The binder covers a patch of helices and loops on a DUF6508 domain-containing protein from Bacillota, where aromatic and aliphatic side chains lie among charged ones. The binder is a nanobody, numbered sequentially along its chain. All structures and outcomes here are computed, and none has been tested by experiment.

Target sequence: MPYVNYGREAITFEKAVYKFVDEHPEYDMKNYGEILEKVGIEWGINSMESAIVDDLDARTVLALLIGAIRADRFCEGALLGFMKSGAIQRWLVRLKELDL

Starting nanobody: QVQLVESGGGLVQAGGSLRLSCGASGTTLIVNGFGWYRQASGKQRELVASINSRGSTEYADSVKGRFTISRDNAKNTVYLQMNSLKPEDTAVYYCKAFLLENNNFLEYWGQGTQVTVSS

Predicted structure:
Amino acid sequence: MPYVNYGREAITFEKAVYKFVDEHPEYDMKNYGEILEKVGIEWGINSMESAIVDDLDARTVLALLIGAIRADRFCEGALLGFMKSGAIQRWLVRLKELDL
Amino acid sequence: QVQLVESGGGLVQAGGSLRLSCGASGTTLIVNGFGWYRQASGKQRELVASINSRGSTEYADSVKGRFTISRDNAKNTVYLQMNSLKPEDTAVYYCKAFLLENNNFLEYWGQGTQVTVSS
């Protein structure tokens, strides 16, 4: 992940994810909470940071990204926390493995 | 446990104003964030405005410049000032509270209050 300014980088990242999701409604990201629940991931800091993504499909990894972004809307710093812990990078690496 | 009570809805003519309030009870914690959502008959619920713990706000494009969200942390209360109302703003308006509790993200919803804007 390139480092510039986490605040500026986070805004650019959020816009790119939302644009992708808007262009691909087949992933059904309005239901990100249910998608995570089905694989046993709670919407929360510890569960999402500890999630093993090696066997997760693209839809579920996107749900992790959307879950982090949605939480940041109300809890400022949540997305930055997932970035600093390395969770966002792990999720993006997995999406790249899945050709996204 | 956490309960949200909306008030301030009603019938108003186009061009008029209403102010919605939503108080959170059942917690001693300051709510991390609030949102106002609305659902018109036959449509999906949509975000209207949100405010985080630092007071930063977001608005749907359709309400920018007309609606203002604000909060009173001492009262754990969020407000939505709705000016220059249009018939298209007719909907049930829902308050949402967001809390981070024991590292889990939790959302609580109010019962909704009807806003009807007549031409």
């Amino acid at each position: 992940m390139p480092y510039v300014n986490y605040g500026r980088e986070a805004i650019t990242f959020e816009k790119a994810v939302y644009k992708f999701v808007d262009e691909h409604p087949e992933y059904d990201m309005k239901n990100y909470g249910e998608i995570l629940e089905k694989v046993g991931i709670e919407w929360g800091i510890n569960s999402m940071e500890s999630a093993i993504v090696d066997d997760l499909d693209a839809r579920t990894v996107l749900a992790l990204l959307i879950g982090a972004i949605r939480a940041d809307r109300f809890c400022e710093g949540a997305l930055l926390g997932f970035m600093k812990s390395g969770a966002i990078q792990r999720w993006l690496v997995r999406l790249k493995e899945l050709d996204l | 446990q956490v309960q949200l009570v909306e008030s301030g809805g009603g019938l108003v003519q186009a061009g008029g104003s209403l102010r919605l309030s939503c108080g959170a009870s059942g917690t001693t914690l300051i709510v991390n964030g609030f949102g106002w959502y609305r659902q018109a008959s036959g449509k999906q619920r949509e975000l209207v405005a949100s405010i985080n713990s630092r007071g930063s706000t977001e608005y749907a494009d359709s309400v920018k410049g007309r609606f203002t969200i604000s909060r009173d942390n001492a009262k754990n209360t969020v407000y939505l000032q709705m000016n220059s109302l249009k018939p298209e703003d007719t909907a049930v308006y829902y308050c949402k509270a967001f809390l981070l509790e024991n590292n889990n993200f939790l959302e609580y919803w109010g019962q909704g209050t009807q806003v009807t804007v007549s031409s």

At the outset, the binder's CDR2 loop lies against target Phe74 and Glu76, and its Glu58 forms a salt bridge with target Arg73. CDR3 runs along target residues Trp43 to Asn46 and also reaches Ala71, Phe74, Cys75 and Phe82. Every swap is made in the binder, and each mutant is compared with the parent sequence, meaning the best design so far.

Swapping Arg54 to Trp in CDR2 together with Glu107 to Asp in CDR3 is predicted to be harmful. In the parent, Arg54 forms a salt bridge with target Glu76, and Glu107 rests against target Trp43. Tryptophan removes the positive charge and aspartate shortens the acidic side chain, but the mutant cannot be placed reliably, and the two effects cannot be separated.

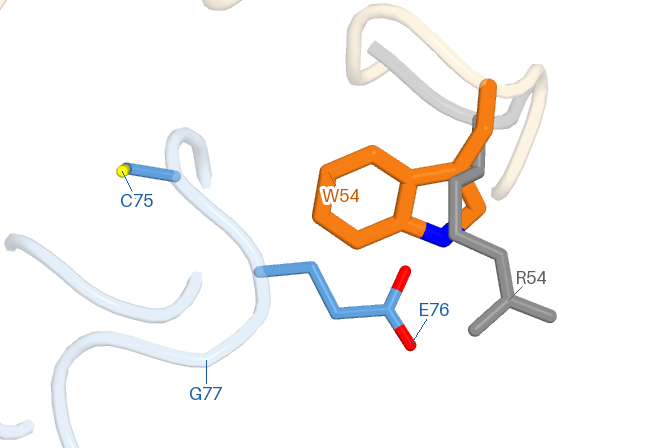
Arg54 to Trp, overlaid on the parent's pose near target Cys75, Glu76 and Gly77, with the old side chain gray, the new one orange and target residues blue. The close-ups each come from a single predicted structure, whose polar contacts are dashed; some don't hold up in repeat predictions, and the text doesn't count them.

Phe98 to Leu, in CDR3, is predicted to be neutral. The ring touches target Trp43, Ala71, Phe74 and Cys75, whereas leucine reaches only Trp43 and Phe74. Binder Asn32 and Phe105 pick up the contact with Cys75, which may compensate. The parent keeps phenylalanine.

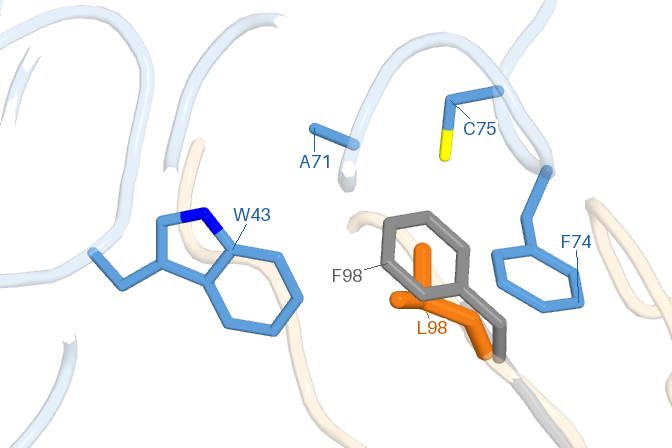
Phe98 to Leu among target Trp43, Ala71, Phe74 and Cys75.

With Phe105 to Ala, the nanobody is a far poorer predicted binder. This CDR3 phenylalanine nestles among target Trp43, Gly44, Ile45, Ala71 and Phe82 while its backbone hydrogen-bonds to that of Trp43. The mutant has no dependable modelled position, probably because a methyl group leaves this hydrophobic site unfilled.

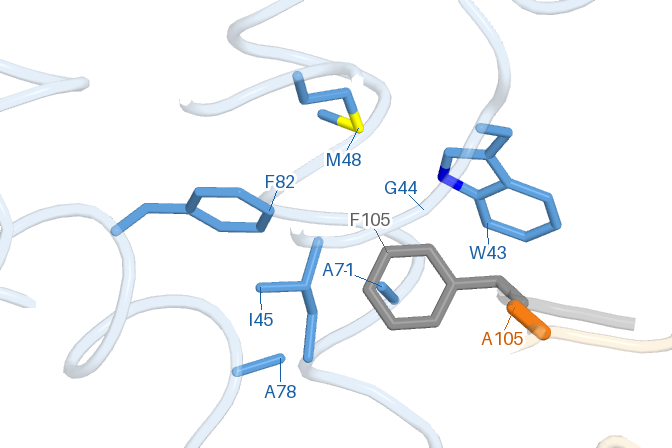
Phe105 to Ala, overlaid on the parent's pose beside target Trp43, Ile45, Ala71 and Phe82.

Ile51 to Ala, in CDR2, is predicted to be harmless. Either residue only grazes target Phe74. Binder Arg54 loses its contact and salt bridge with target Glu76 at no evident cost, suggesting that this charge pair contributes little. The swap is not retained.

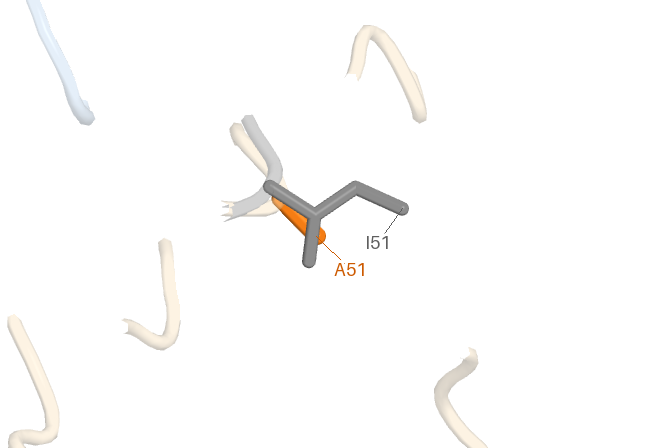
Ile51 to Ala, with no target residue near enough to be drawn.

Glu107 to Phe is predicted to destabilize the complex severely. Glutamate lies against target Trp43, and although a ring might seem a good partner for tryptophan, no trustworthy arrangement emerges for the mutant. The added bulk or the lost charge could be responsible.

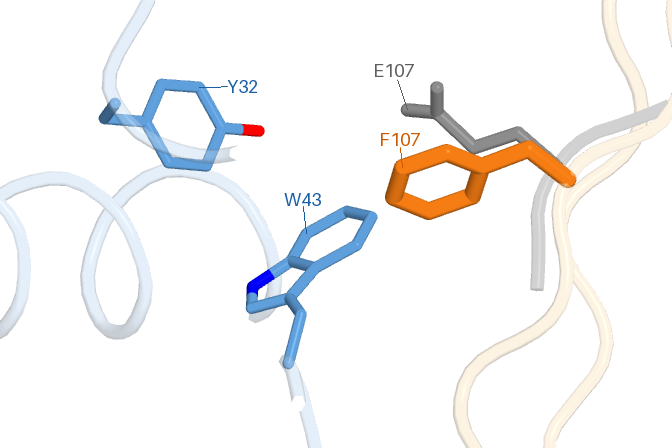
Glu107 to Phe, overlaid on the parent's pose near target Tyr32 and Trp43.

The mutant carrying Ser53 to Asp, in CDR2, comes out ahead in the prediction. Serine hardly reaches target Phe74, whereas Asp53 makes a backbone-to-backbone hydrogen bond with it, contacts target Cys75 and hydrogen-bonds to the backbone of target Glu76. These gains apparently outweigh the nearby negative charge of Glu76. Binder Asn103 also gains side-chain contact with target Ile45. This mutant becomes the parent sequence.

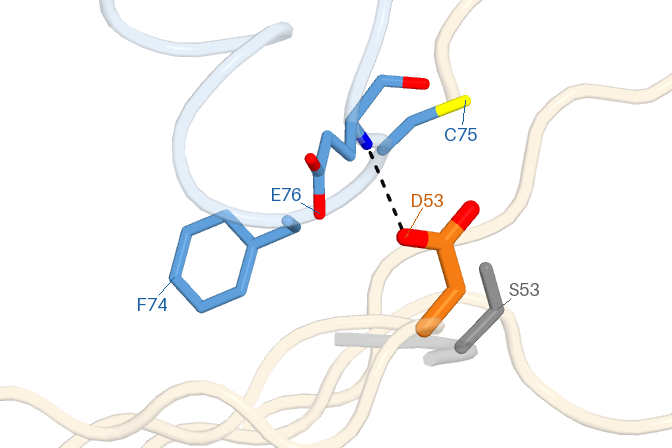
Ser53 to Asp alongside target Phe74, Cys75 and Glu76.

Together, Asn104 to Leu and Leu106 to Tyr in CDR3 are predicted to be beneficial. Asn104 only skims target Glu42, Trp43 and Gly44, while leucine settles against Glu42. Position 106 goes from no stable contact to a light touch on target Trp43, and binder Ser50 now meets target Arg73. Extra buried surface may explain the gain, but neither swap can be credited alone. Both are carried forward.

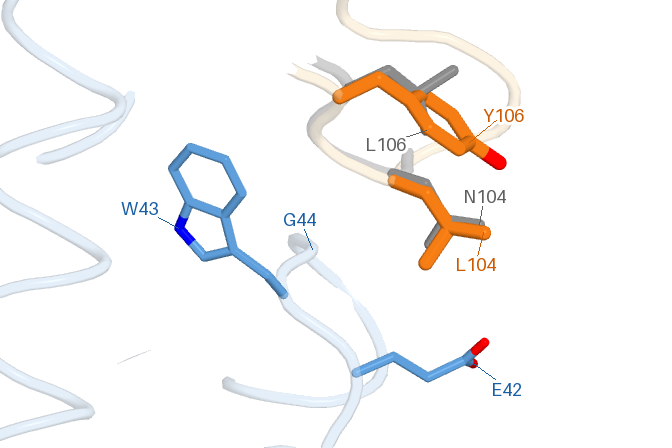
Asn104 to Leu and Leu106 to Tyr near target Glu42, Trp43 and Gly44.

Phe98 to Met yields a poorer predicted binder. Methionine touches the same target residues as the ring, Trp43, Ala71, Phe74 and Cys75, and binder Asn32 and Phe105 again reach Cys75. The contacts therefore do not explain the decline, particularly as leucine was tolerated with less coverage.

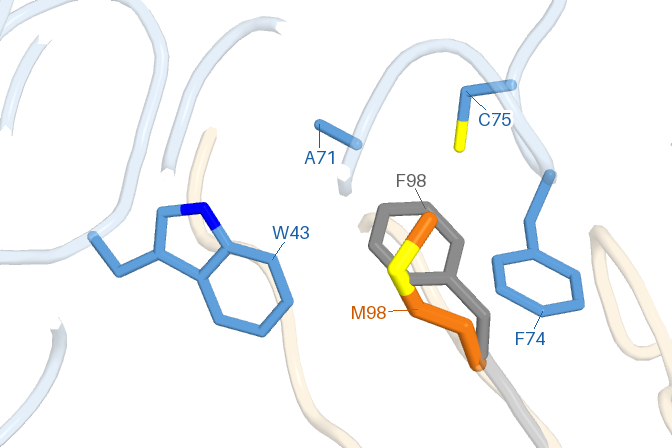
Phe98 to Met among target Trp43, Ala71, Phe74 and Cys75.

Lys96 to Tyr, in CDR3, is predicted to stabilize the complex. Tyrosine preserves the lysine's contact with target Phe74 and adds a hydrogen bond to target Arg70. That arginine also gains a hydrogen bond with binder framework residue Tyr37 and a salt bridge with binder Glu107, although binder Asn52 loses its hydrogen bond to target Glu76. Replacing a positive charge with a neutral hydrogen-bonding group plausibly lets Arg70 move into the interface. Tyr96 joins the parent sequence.

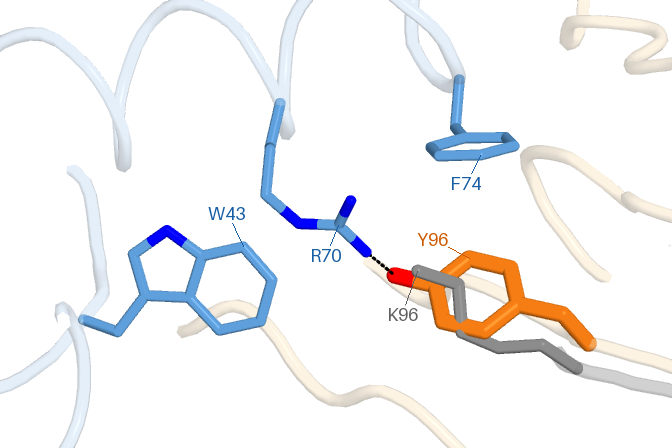
Lys96 to Tyr beside target Trp43, Arg70 and Phe74.

Asp53 to Phe comes out behind in the prediction. The aspartate's hydrogen bonds to the backbone of target Phe74 and Glu76 disappear, as does its contact with target Cys75, and phenylalanine finds no lasting partner. A large nonpolar ring seems unsuited to this stretch of exposed backbone.

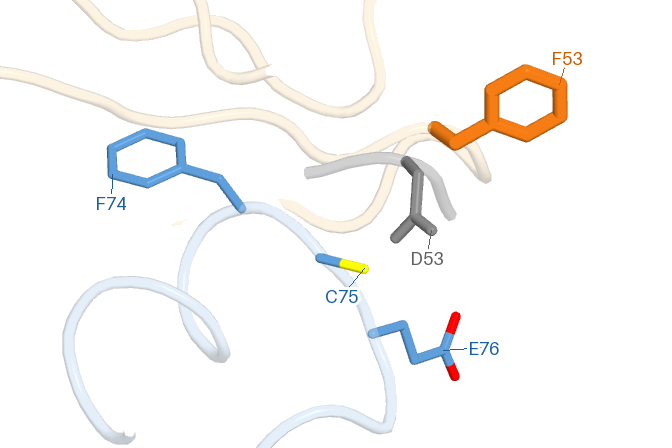
Asp53 to Phe near target Phe74, Cys75 and Glu76.

Glu107 to Thr is predicted to be strongly deleterious. Threonine still touches target Trp43 but cannot form the salt bridge with target Arg70. Binder Tyr37 and Tyr96 also lose their hydrogen bonds to Arg70, and binder Ser50 leaves target Arg73. In this parent, the glutamate appears to hold the arginine where the tyrosines can reach it.

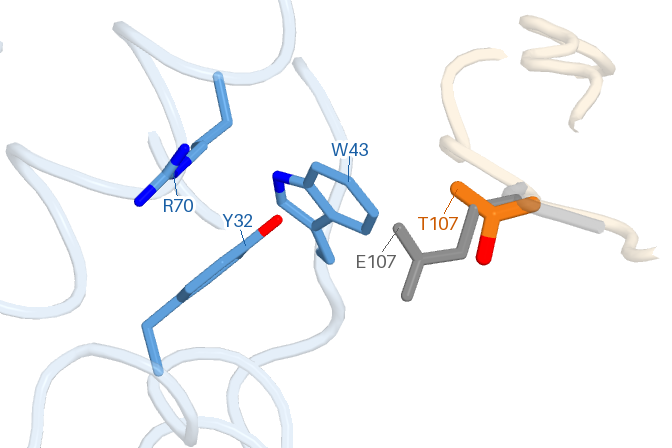
Glu107 to Thr near target Tyr32, Trp43 and Arg70.

Combining Ser50 to Ala with Asn52 to Ile in CDR2 is predicted to be harmful. Alanine keeps the serine's contacts with target Arg73 and Phe74, and isoleucine retains Phe74 while adding target Glu76. However, binder Asp53 loses its backbone bond to Phe74 and its contact with target Cys75, and binder Tyr37 trades its hydrogen bond to target Arg70 for contact with Phe74. These lost bonds may account for the result, though neither swap can be singled out.

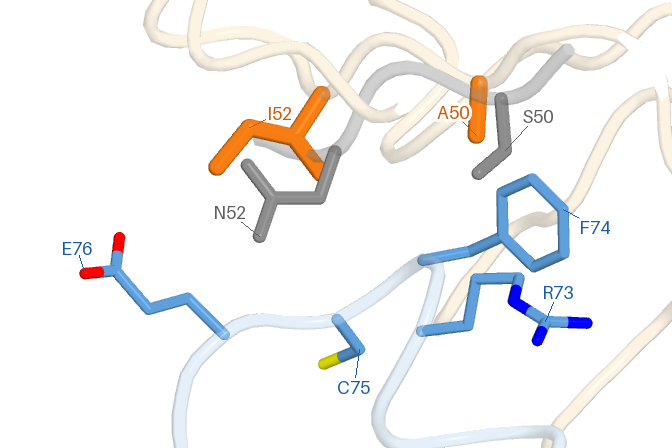
Ser50 to Ala and Asn52 to Ile against target Arg73, Phe74, Cys75 and Glu76.

For Arg54 to His, the predicted effect is neutral. In the current parent, arginine leans on target Glu76 without a salt bridge, and histidine does the same. A full positive charge seems unnecessary here. The parent is unchanged.

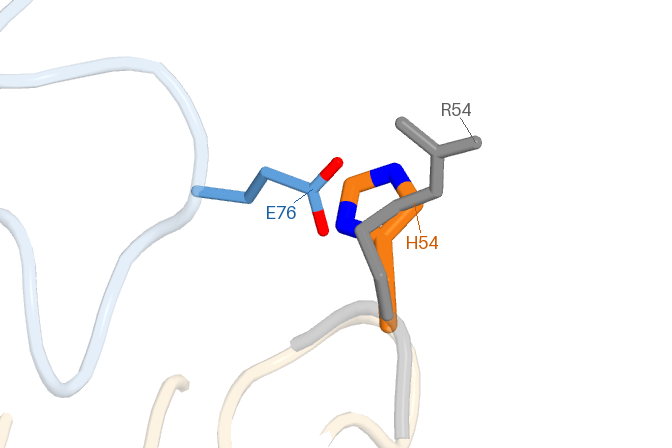
Arg54 to His next to target Glu76.

The Asp53 to Trp mutant falls far behind in the prediction. Like phenylalanine, tryptophan gives up the aspartate's interactions with target Phe74, Cys75 and Glu76 and forms no stable replacement. Binder Arg54 also parts from Glu76, and a new contact between binder Leu100 and Cys75 does not make up the difference. Bulk at position 53 probably keeps the loop from approaching the target backbone.

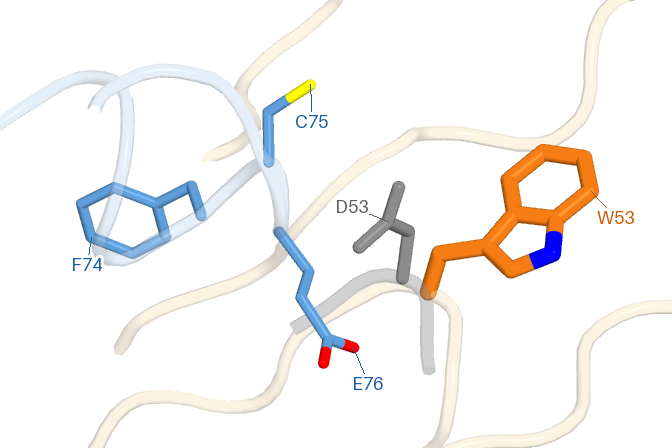
Asp53 to Trp near target Phe74, Cys75 and Glu76.

Asn52 to Trp makes a much poorer predicted binder. Asparagine contacts only target Phe74, while tryptophan also covers target Arg73 and Glu76 and hydrogen-bonds to the Arg73 backbone. Binder Tyr37 gains contact with Phe74, but binder Ser50 loses Arg73, and binder Asp53 again loses its backbone bond to Phe74 and its contact with target Cys75. The larger residue appears to win contacts by displacing its neighbours.

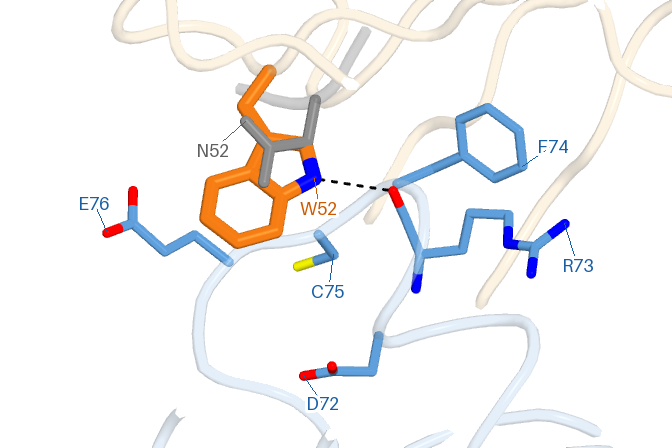
Asn52 to Trp against target Arg73, Phe74, Cys75 and Glu76.

Leu100 to Arg, in CDR3, proves harmless in the prediction. Leucine sits against target Ile45, whereas arginine only brushes Ile45 and target Cys75, and binder Asn103 loses contact with target Asn46. Position 100 may be peripheral enough for a charged group to stay in solvent. Leucine is kept.

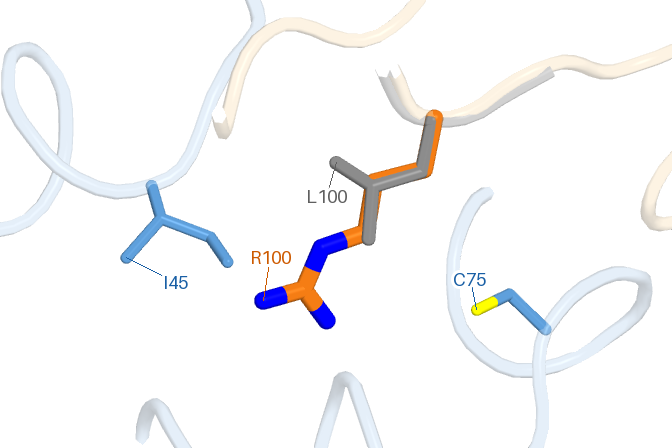
Leu100 to Arg near target Ile45 and Cys75.

Phe105 to Leu is predicted to destabilize the complex greatly. Leucine keeps the backbone hydrogen bond to target Trp43 and the contacts with Trp43 and Gly44, but falls short of target Ile45, Ala71 and Phe82. Binder Leu104 loses target Glu42, while binder framework residue Gln44 newly touches target Lys30. As with alanine, the likely problem is an underfilled hydrophobic site.

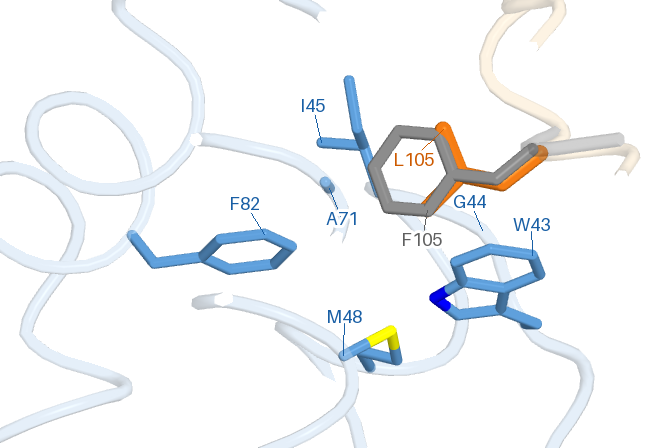
Phe105 to Leu beside target Trp43, Gly44, Ile45, Ala71 and Phe82.

The best design overall carries Ser53 to Asp, Lys96 to Tyr, Asn104 to Leu and Leu106 to Tyr. It is a far better predicted binder than the starting nanobody, and its interface is modelled with confidence.

Final nanobody: QVQLVESGGGLVQAGGSLRLSCGASGTTLIVNGFGWYRQASGKQRELVASINDRGSTEYADSVKGRFTISRDNAKNTVYLQMNSLKPEDTAVYYCYAFLLENNLFYEYWGQGTQVTVSS

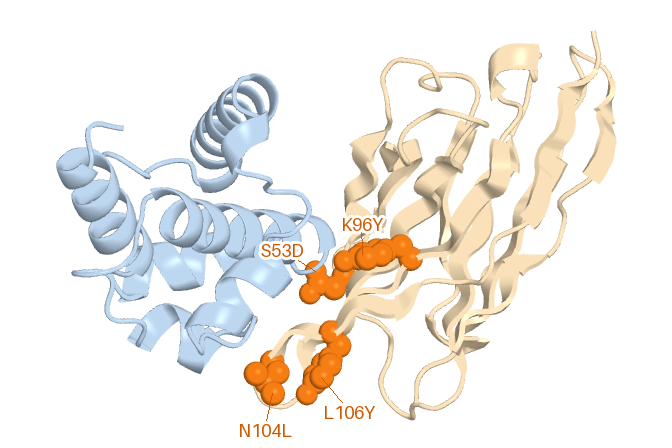
The final complex, with the target pale blue, the binder pale orange and the side chains that differ from the start as orange spheres.

Against this target, the predictions favor a phenylalanine at binder position 105, reaching target Ile45, Ala71 and Phe82, with the CDR3 backbone bonded to target Trp43 and Ile45. They favor glutamate at binder position 107 and tyrosine at 96, which join binder Tyr37 around target Arg70. In CDR2, they favor aspartate at 53 against the backbone of target Phe74 and Glu76, with compact polar residues at 50 and 52. Phenylalanine or leucine suits binder position 98, and Leu104 and Tyr106 are favored as a pair. Binder positions 51, 54 and 100 tolerate the single swaps tried. The predictions argue against shrinking residue 105, replacing Glu107, putting methionine at 98, or placing bulky rings at 52 or 53, even when a larger side chain touches more of the target.